Q: The target is Leucine-rich repeat-containing protein 20 from Diptera: MAPSSNCEQNTNESNENNQTVGLSEIDKMGGRMLINKLAGEGVVKVVKRVENAKETLKLDLSECNLTKIPEAVFYLMRDTNLTSVDLSSNIIRKIPPSFSIKFNLITDLNLTKNEIYKLPDEFVELTELVRLDISHNLLLNLPSVLFKIPKLRQLRANHNAIIDIESDQVIASKSLELVDLRSNPLTPQCYKMLKNAQVSFHIELSPRRIKEVWEDLTI

The starting minibinder is: MAREITIRAEFLSDEVLEMLEELFFDFIDIFSGDDSPDSEEERERRREFARRFLRNILRRVFGR

Co-folded model of the target and the binder:
């Protein structure tokens, strides 16, 4: 809330009436000024991260309180061939389809610790992507597009709410080396399918508890 | 040197400022919660003040 230490209370009756109304208005102004300051600092932080990325080709927007990728970021980065984007530790729920078109040369994408519940089919357009971290999000299904990304080698999707893979398609990829699905509430059918999968890549799964195995046998 | 000047001129363009204002108000919503009770006139006055506040910050940090 606004700092009240700036308020002088050494005056009397007429000031008390004006002070009561004035204090309400001062408190509202102080609260708005603090919010404006925090928001302004947030914008400055994002702009500085964008400026750094013009030299490093690595866009670090981690811990920026973002609910979405700002349009300003797309515009300001339009002539920069980014190799890496870090959006970790924000409050993002969706990635727009335009992301894949505008940042199509990235090899690394970090989306960990957001609120992402789906990915656009356009992620197949990230033809240079090698490493994707979408751990600690809100995915209910593993998006099938992730198996179609041509050069993807490492996929981290641990600590989501994944119950199944997003289609009845067979898991296949020529590029994957590691898929981390630990700490997801996979169905018994999905878990069994993944343990028995004849694929060229390593799948990390949490061990199933004895109680859960027993329940499978009883139906 | 030349890149810094170009970037500062780009930040002063109306198009870039409008996009940064959108971001600024997204942050306002995050930090304030529900703050939309007043009249349309009062809300517009607050937005105009916030725009000036943002522009002053950007000029001070990047423009001079």
């Amino acid at each position: 809330m606004a700092p009240s230490s700036n308020c002088e209370q050494n005056t009397n009756e007429s000031n008390e009436n004006n002070q009561t109304v004035g204090l309400s208005e001062i408190d509202k102004m102080g609260g708005r000024m603090l919010i404006n300051k925090l928001a302004g600092e947030g914008v400055v932080k994002v702009v500085k991260r964008v400026e750094n990325a013009k030299e490093t080709l690595k866009l670090d927007l981690s811990e920026c309180n973002l609910t979405k990728i700002p349009e300003a970021v797309f515009y300001l980065m339009r002539d920069t061939n980014l190799t890496s984007v870090d959006l970790s530790s924000n409050i993002i729920r969706k990635i727009p389809p335009s992301f894949s078109i505008k940042f199509n040369l990235i090899t690394d994408l970090n989306l960990t610790k957001n609120e992402i519940y789906k990915l656009p089919d356009e992620f197949v357009e990230l033809t240079e992507l090698v490493r994707l971290d979408i751990s600690h999000n809100l995915l209910l299904n593993l998006p099938s597009v992730l198996f179609k990304i041509p050069k993807l080698r490492q996929l981290r999707a641990n600590h989501n709410a994944i119950i199944d893979i997003e289609s009845d398609q067979v898991i296949a990829s020529k590029s994957l080396e590691l898929v981390d699905l630990r700490s997801n509430p996979l169905t018994p059918q999905c878990y069994k399918m993944l343990k028995n999968a004849q694929v060229s890549f390593h799948i990390e799964l949490s061990p199933r508890r004895i109680k859960e195995v027993w329940e499978d046998l009883t139906i | 040197m030349a890149r810094e000047i170009t970037i500062r001129a780009e930040f002063l363009s109306d198009e870039v400022l409008e996009m940064l204002e959108e971001l600024f108000f997204d942050f306002i919503d995050i930090f304030s919660g529900d703050d939309s009770p007043d009249s349309e006139e009062e809300r517009e006055r607050r937005r105009e003040f916030a725009r000036r506040f943002l522009r002053n910050i950007l000029r001070r940090v990047f423009g001079r």

A: All structures and effects described here come from computational prediction, not from measurement.

Q: The first design makes F11→W and F31→R. Binder F11, in helix 1, packs on target V47 and L76, and F31, in helix 2, on target I35, L38 and A39. What happens?

A: It ranks about level with the start, which stays the parent. W11 adds target E51, while R31 keeps I35 and L38 but loses A39. Gain and loss may cancel, or both sites may be tolerant.

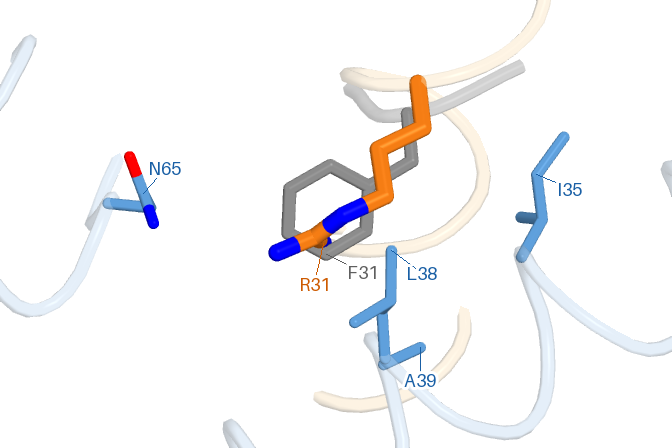
F31→R near target I35, L38, A39 and N65, with the old side chain gray, the new one orange and the target blue. Dashes in these pictures mark polar contacts in a single prediction; only those that persist from model to model count as bonds in the text.

Q: What about R3→K, R45→Y and L58→F? Binder R3 grazes target E55; in helix 3, R45 has no steady contact and L58 grazes target V43.

A: Predicted affinity decreases. K3 forms a salt bridge with target E55, Y45 makes no lasting contact, and F58 only brushes target V43, V44 and V47. Binder F53 loses target K37, but the contacts offer no clear explanation.

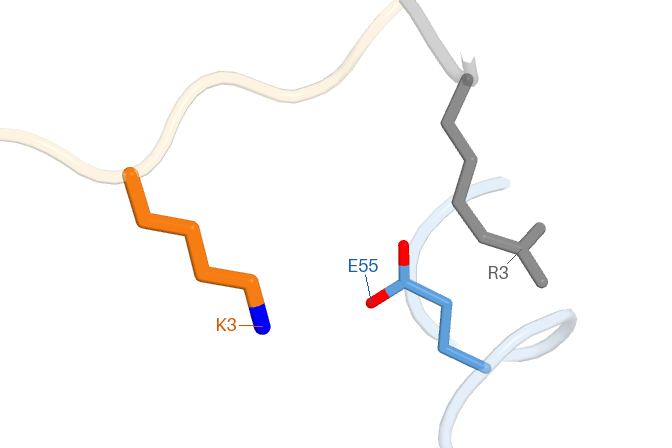
R3→K beside target E55, with the old binder overlaid on the new pose.

Q: Next come E10→M, I28→L and L54→E. Binder E10 forms salt bridges with target K54 and R78 and touches L76. I28 rests on target I35, N36 and A39, and binder L54 on target V43.

A: This design ranks worse. L28 keeps the same partners, but M10 and E54 lose theirs. Methionine cannot form salt bridges and glutamate suits a greasy valine poorly, so either could be responsible.

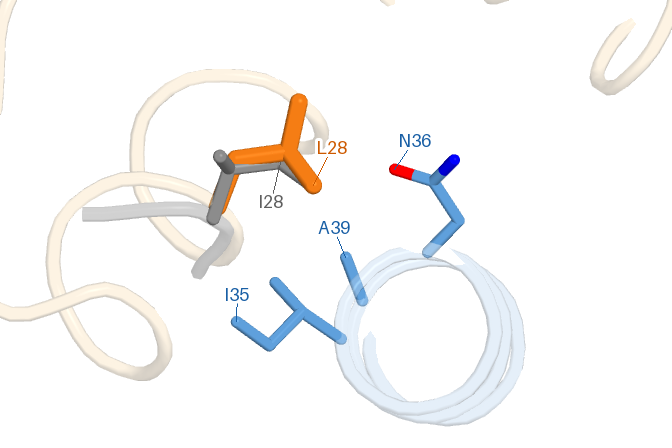
I28→L with target I35, N36 and A39.

Q: And I7→Y, F11→K and L23→F? Binder I7 lies against target E51, F11 against V47 and L76, and L23 against V43, V46 and P70.

A: The ranking hardly moves. Y7 and K11 make no steady contact, while F23 keeps leucine's partners and adds target L66. The larger ring may offset the losses, or the original I7 and F11 may contribute little.

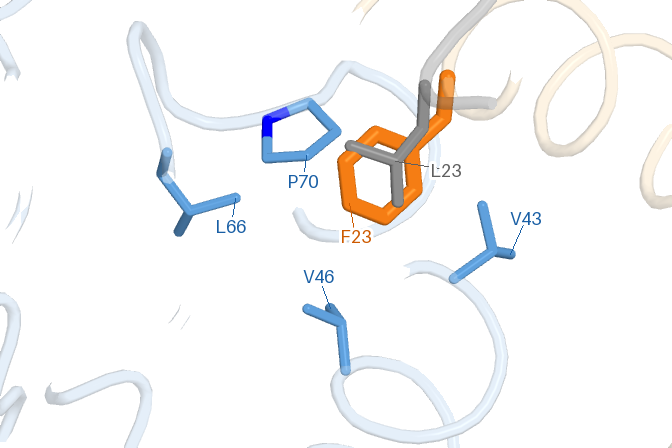
L23→F among target V43, V46, L66 and P70.

Q: How do M19→A, F27→Q and F31→A fare? All sit in helix 2. M19 touches target E71, A72 and Y75; F27 covers A39, G42, V43, N65 and L66; F31 meets I35, L38 and A39.

A: They lower predicted affinity. A19 loses target Y75 and A31 keeps only I35. Q27 retains A39 and hydrogen-bonds to the N65 backbone, which probably cannot repay so much lost hydrophobic packing.

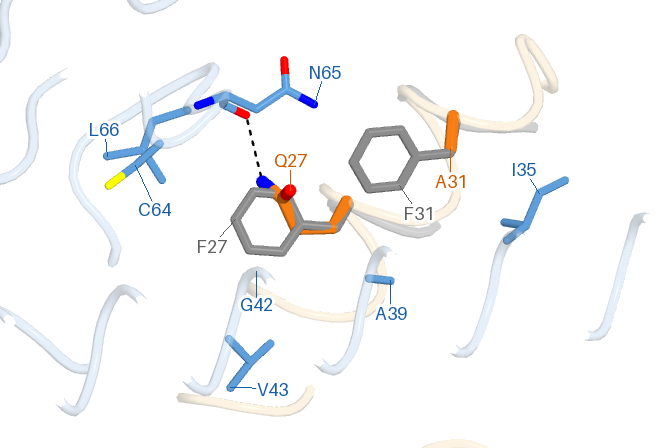
F27→Q and F31→A with target I35, A39, G42, V43, C64, N65 and L66.

Q: Now take F31→Y, F53→Y and I57→L. F31 sits on the target's I35, L38 and A39. In helix 3, F53 packs on target N36 and K37, and I57 skims G40 and V44.

A: Predicted affinity increases, and this becomes the parent. Both tyrosines keep the old contacts, L57 settles onto target G40 and V44, and binder I30 gains target N65. Leucine may fit the shallow surface at the glycine better, and the hydroxyls may suit polar surroundings, but the credit cannot be divided.

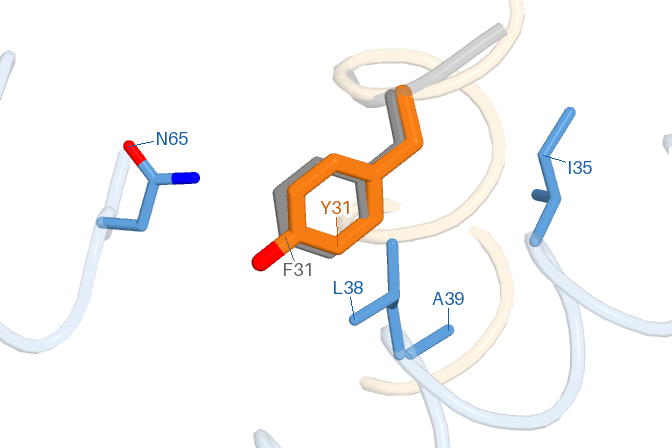
F31→Y near target I35, L38, A39 and N65.

Q: What of N56→K and R60→E, in helix 3, where neither original residue steadily touches the target?

A: Predicted affinity is essentially unchanged, and the parent stays. The new side chains also make no steady contact, which probably explains why their charges matter little.

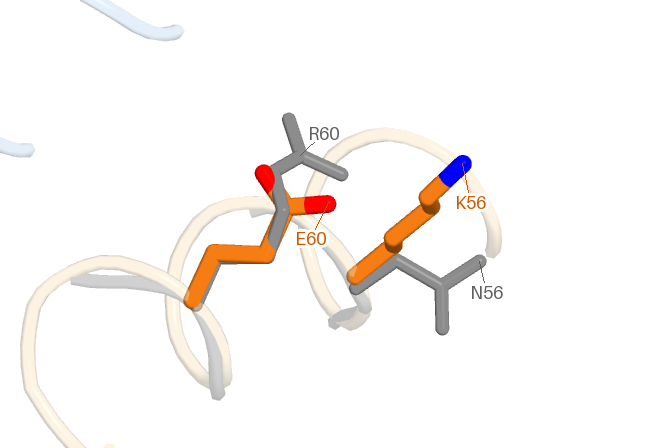
N56→K and R60→E, with no target residue close enough to draw.

Q: Another design has I28→K, I30→M and L57→G. In the parent, I28 contacts target I35, I30 contacts N65 and T67, and L57 contacts G40 and V44.

A: It ranks below the parent. K28 keeps target I35 and hydrogen-bonds to N36, M30 trades T67 for I91, and G57 loses its contacts. Glycine removes packing and tends to weaken helices, making it a plausible, though unisolated, cause.

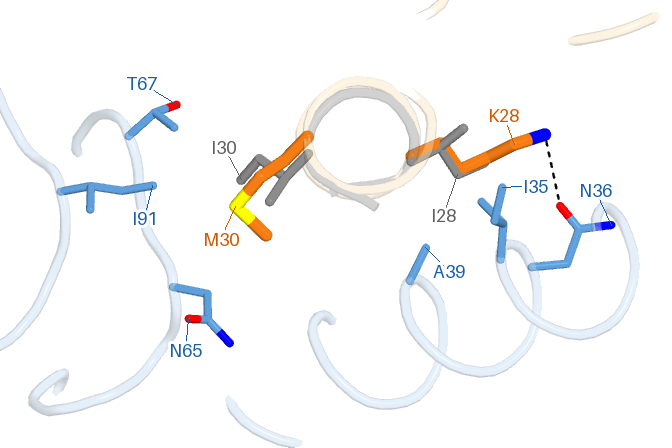
I30→M and I28→K with target I35, N36, A39, N65, T67 and I91.

Q: Suppose F11→I is paired with R60→E. In this parent, neither F11 nor R60 holds a steady target contact.

A: The design ranks better and is the new parent. I11 packs on target V47 and L76, while E60 stays out of contact. Elsewhere in helix 1, I7 gains target K54, E10 gains Y75, and R8 forms a salt bridge with E51. The compact isoleucine may let this helix seat more closely. It is the likelier contributor, since R60→E changed little alongside N56→K.

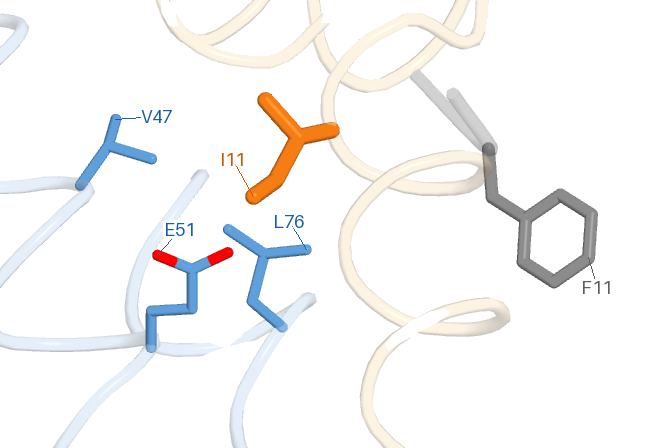
F11→I near target V47, E51 and L76, with the old binder overlaid on the new pose.

Q: What do R3→K and N56→K do there? Binder R3 just reaches target K54, and N56 has no steady partner.

A: They leave the ranking much as it was. Neither lysine engages the target, so both positions look peripheral.

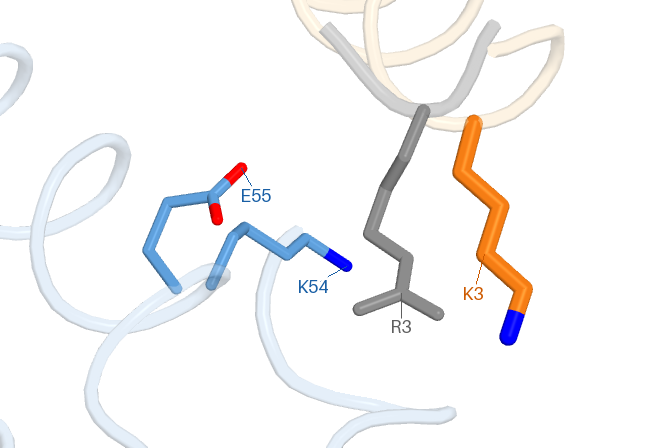
R3→K near target K54 and E55.

Q: How about F27→M and I28→V? F27 spans target A39, G42, V43, N65 and L66, and I28 touches I35.

A: There is little change in predicted affinity, and the parent is kept. M27 holds only target A39 and G42, V28 keeps I35, and binder I30 gains target I91. A flexible hydrophobic side chain seems an adequate stand-in for the ring.

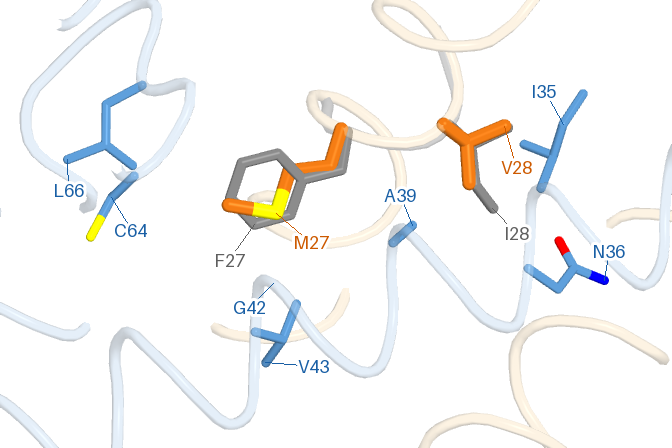
F27→M and I28→V with target I35, N36, A39, G42, V43, C64 and L66.

Q: Consider L20→R, I28→V and A50→P. Binder L20 nestles among target V43, V47 and A72, I28 meets I35, and A50, in helix 3, grazes N36.

A: This ranks far worse. R20 keeps only target V47, and helix 1 loses its recently gained contacts with E51, K54 and Y75. V28 still meets target I35, and P50 packs on N36. Valine was tolerated before, so the likely causes are a charge in a hydrophobic patch, a proline straining helix 3, or both.

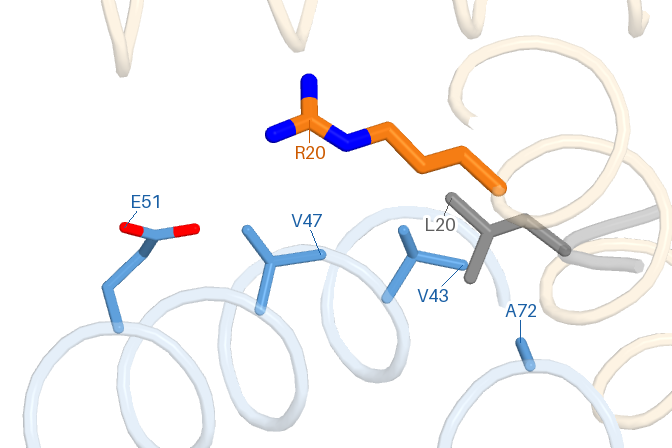
L20→R with target V43, V47, E51 and A72.

Q: What follows from E4→R, R45→Y and N56→K? Binder E4 lies near the like-charged target E55, while R45 and N56 have no steady contact.

A: The design roughly ties with the parent. None of the new residues holds on to the target, and removing the apparent repulsion brings no evident benefit.

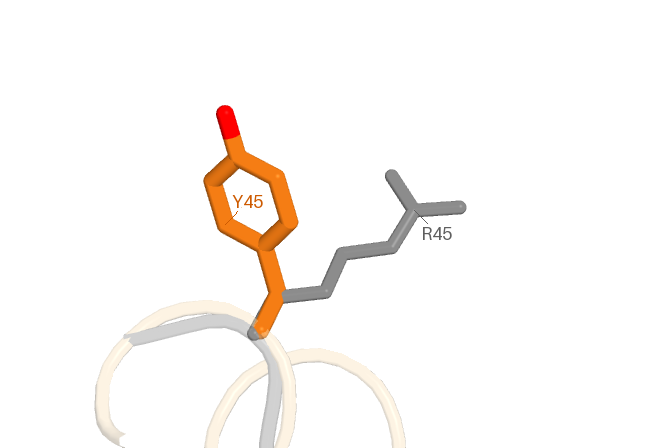
R45→Y, with the old binder overlaid on the new pose and no target residue close enough to draw.

Q: And M19→A, I28→V and I30→L? M19 packs on target A72 and Y75, I28 on I35, and I30 on T67.

A: Predicted affinity drops. A19 loses target Y75, V28 keeps I35, and L30 shifts to I91. Binder E10 and I11 also lose target L76, and E10 loses Y75. Both designs with M19→A rank worse, suggesting that methionine's reach matters, although neither isolates it.

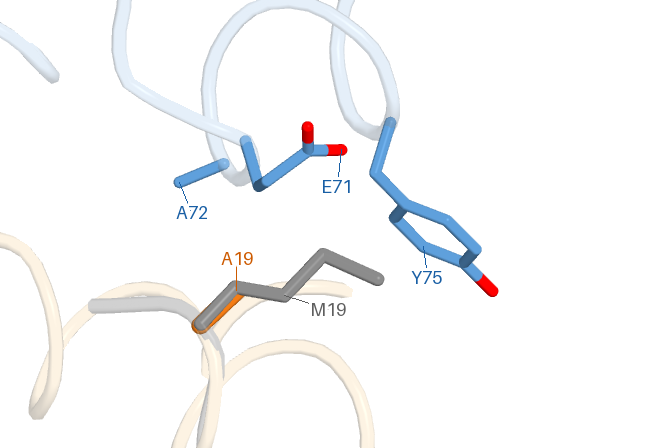
M19→A beside target E71, A72 and Y75.

Q: What about R3→K with E4→N? Binder R3 brushes target K54, and E4 sits close to target E55.

A: The ranking is about the same. Neither replacement makes a steady contact, again suggesting that this tip of helix 1 contributes little.

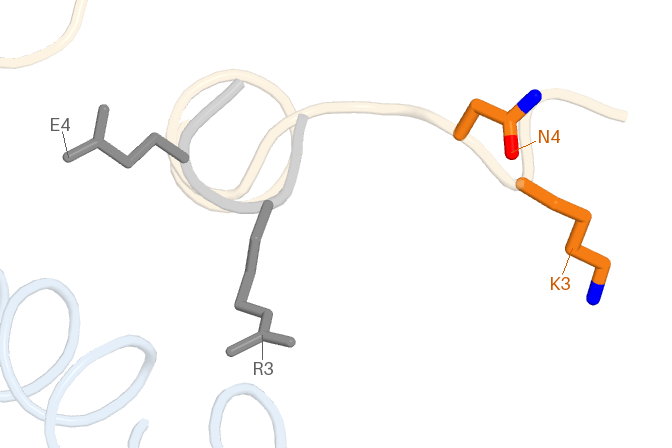
R3→K and E4→N, with the old binder overlaid on the new pose and no target residue close enough to draw.

Q: Which design is best overall?

A: The one carrying F11→I, F31→Y, F53→Y, I57→L and R60→E. It ranks far better than the start, with a confidently predicted interface: MAREITIRAEILSDEVLEMLEELFFDFIDIYSGDDSPDSEEERERRREFARRYLRNLLREVFGR

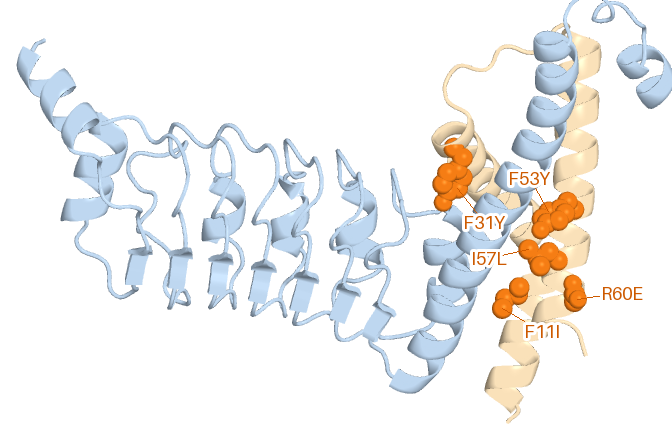
The final complex, with the target pale blue, the binder pale orange and side chains that differ from the start as orange spheres.

Q: What does this target want from a binder?

A: The predictions favor hydrophobic side chains along the target's helical surface from I35 to V47 and the neighboring patch at P70, A72, Y75 and L76. Binder helix 2 supplies most of them through V16, M19, L20, L23, F24 and F27, though V16 and F24 are never varied. Phenylalanine appears tolerated at 23 and methionine at 27. Helix 3 adds L54, L57, V61 and F62 over target V43 and V44, and the compact I11 in helix 1 covers target V47 and L76.

Polar groups appear to suit the margins. Binder Y31 packs on target I35, L38 and A39 and, in the final model, hydrogen-bonds to N65, while Y53 lies on N36 and K37. Binder R8, E10 and E22 form salt bridges with target E51, R78 and K68, respectively. Substitutions tried at binder positions 3, 4, 45, 56 and 60 seem to matter little.

The predictions disfavor designs that put charge at binder 20 or 54, remove the acid at 10, shrink 19 or 57, strip bulk from 27 and 31 together, or place proline within helix 3. Each warning comes from combined substitutions, so the individual blame remains an inference.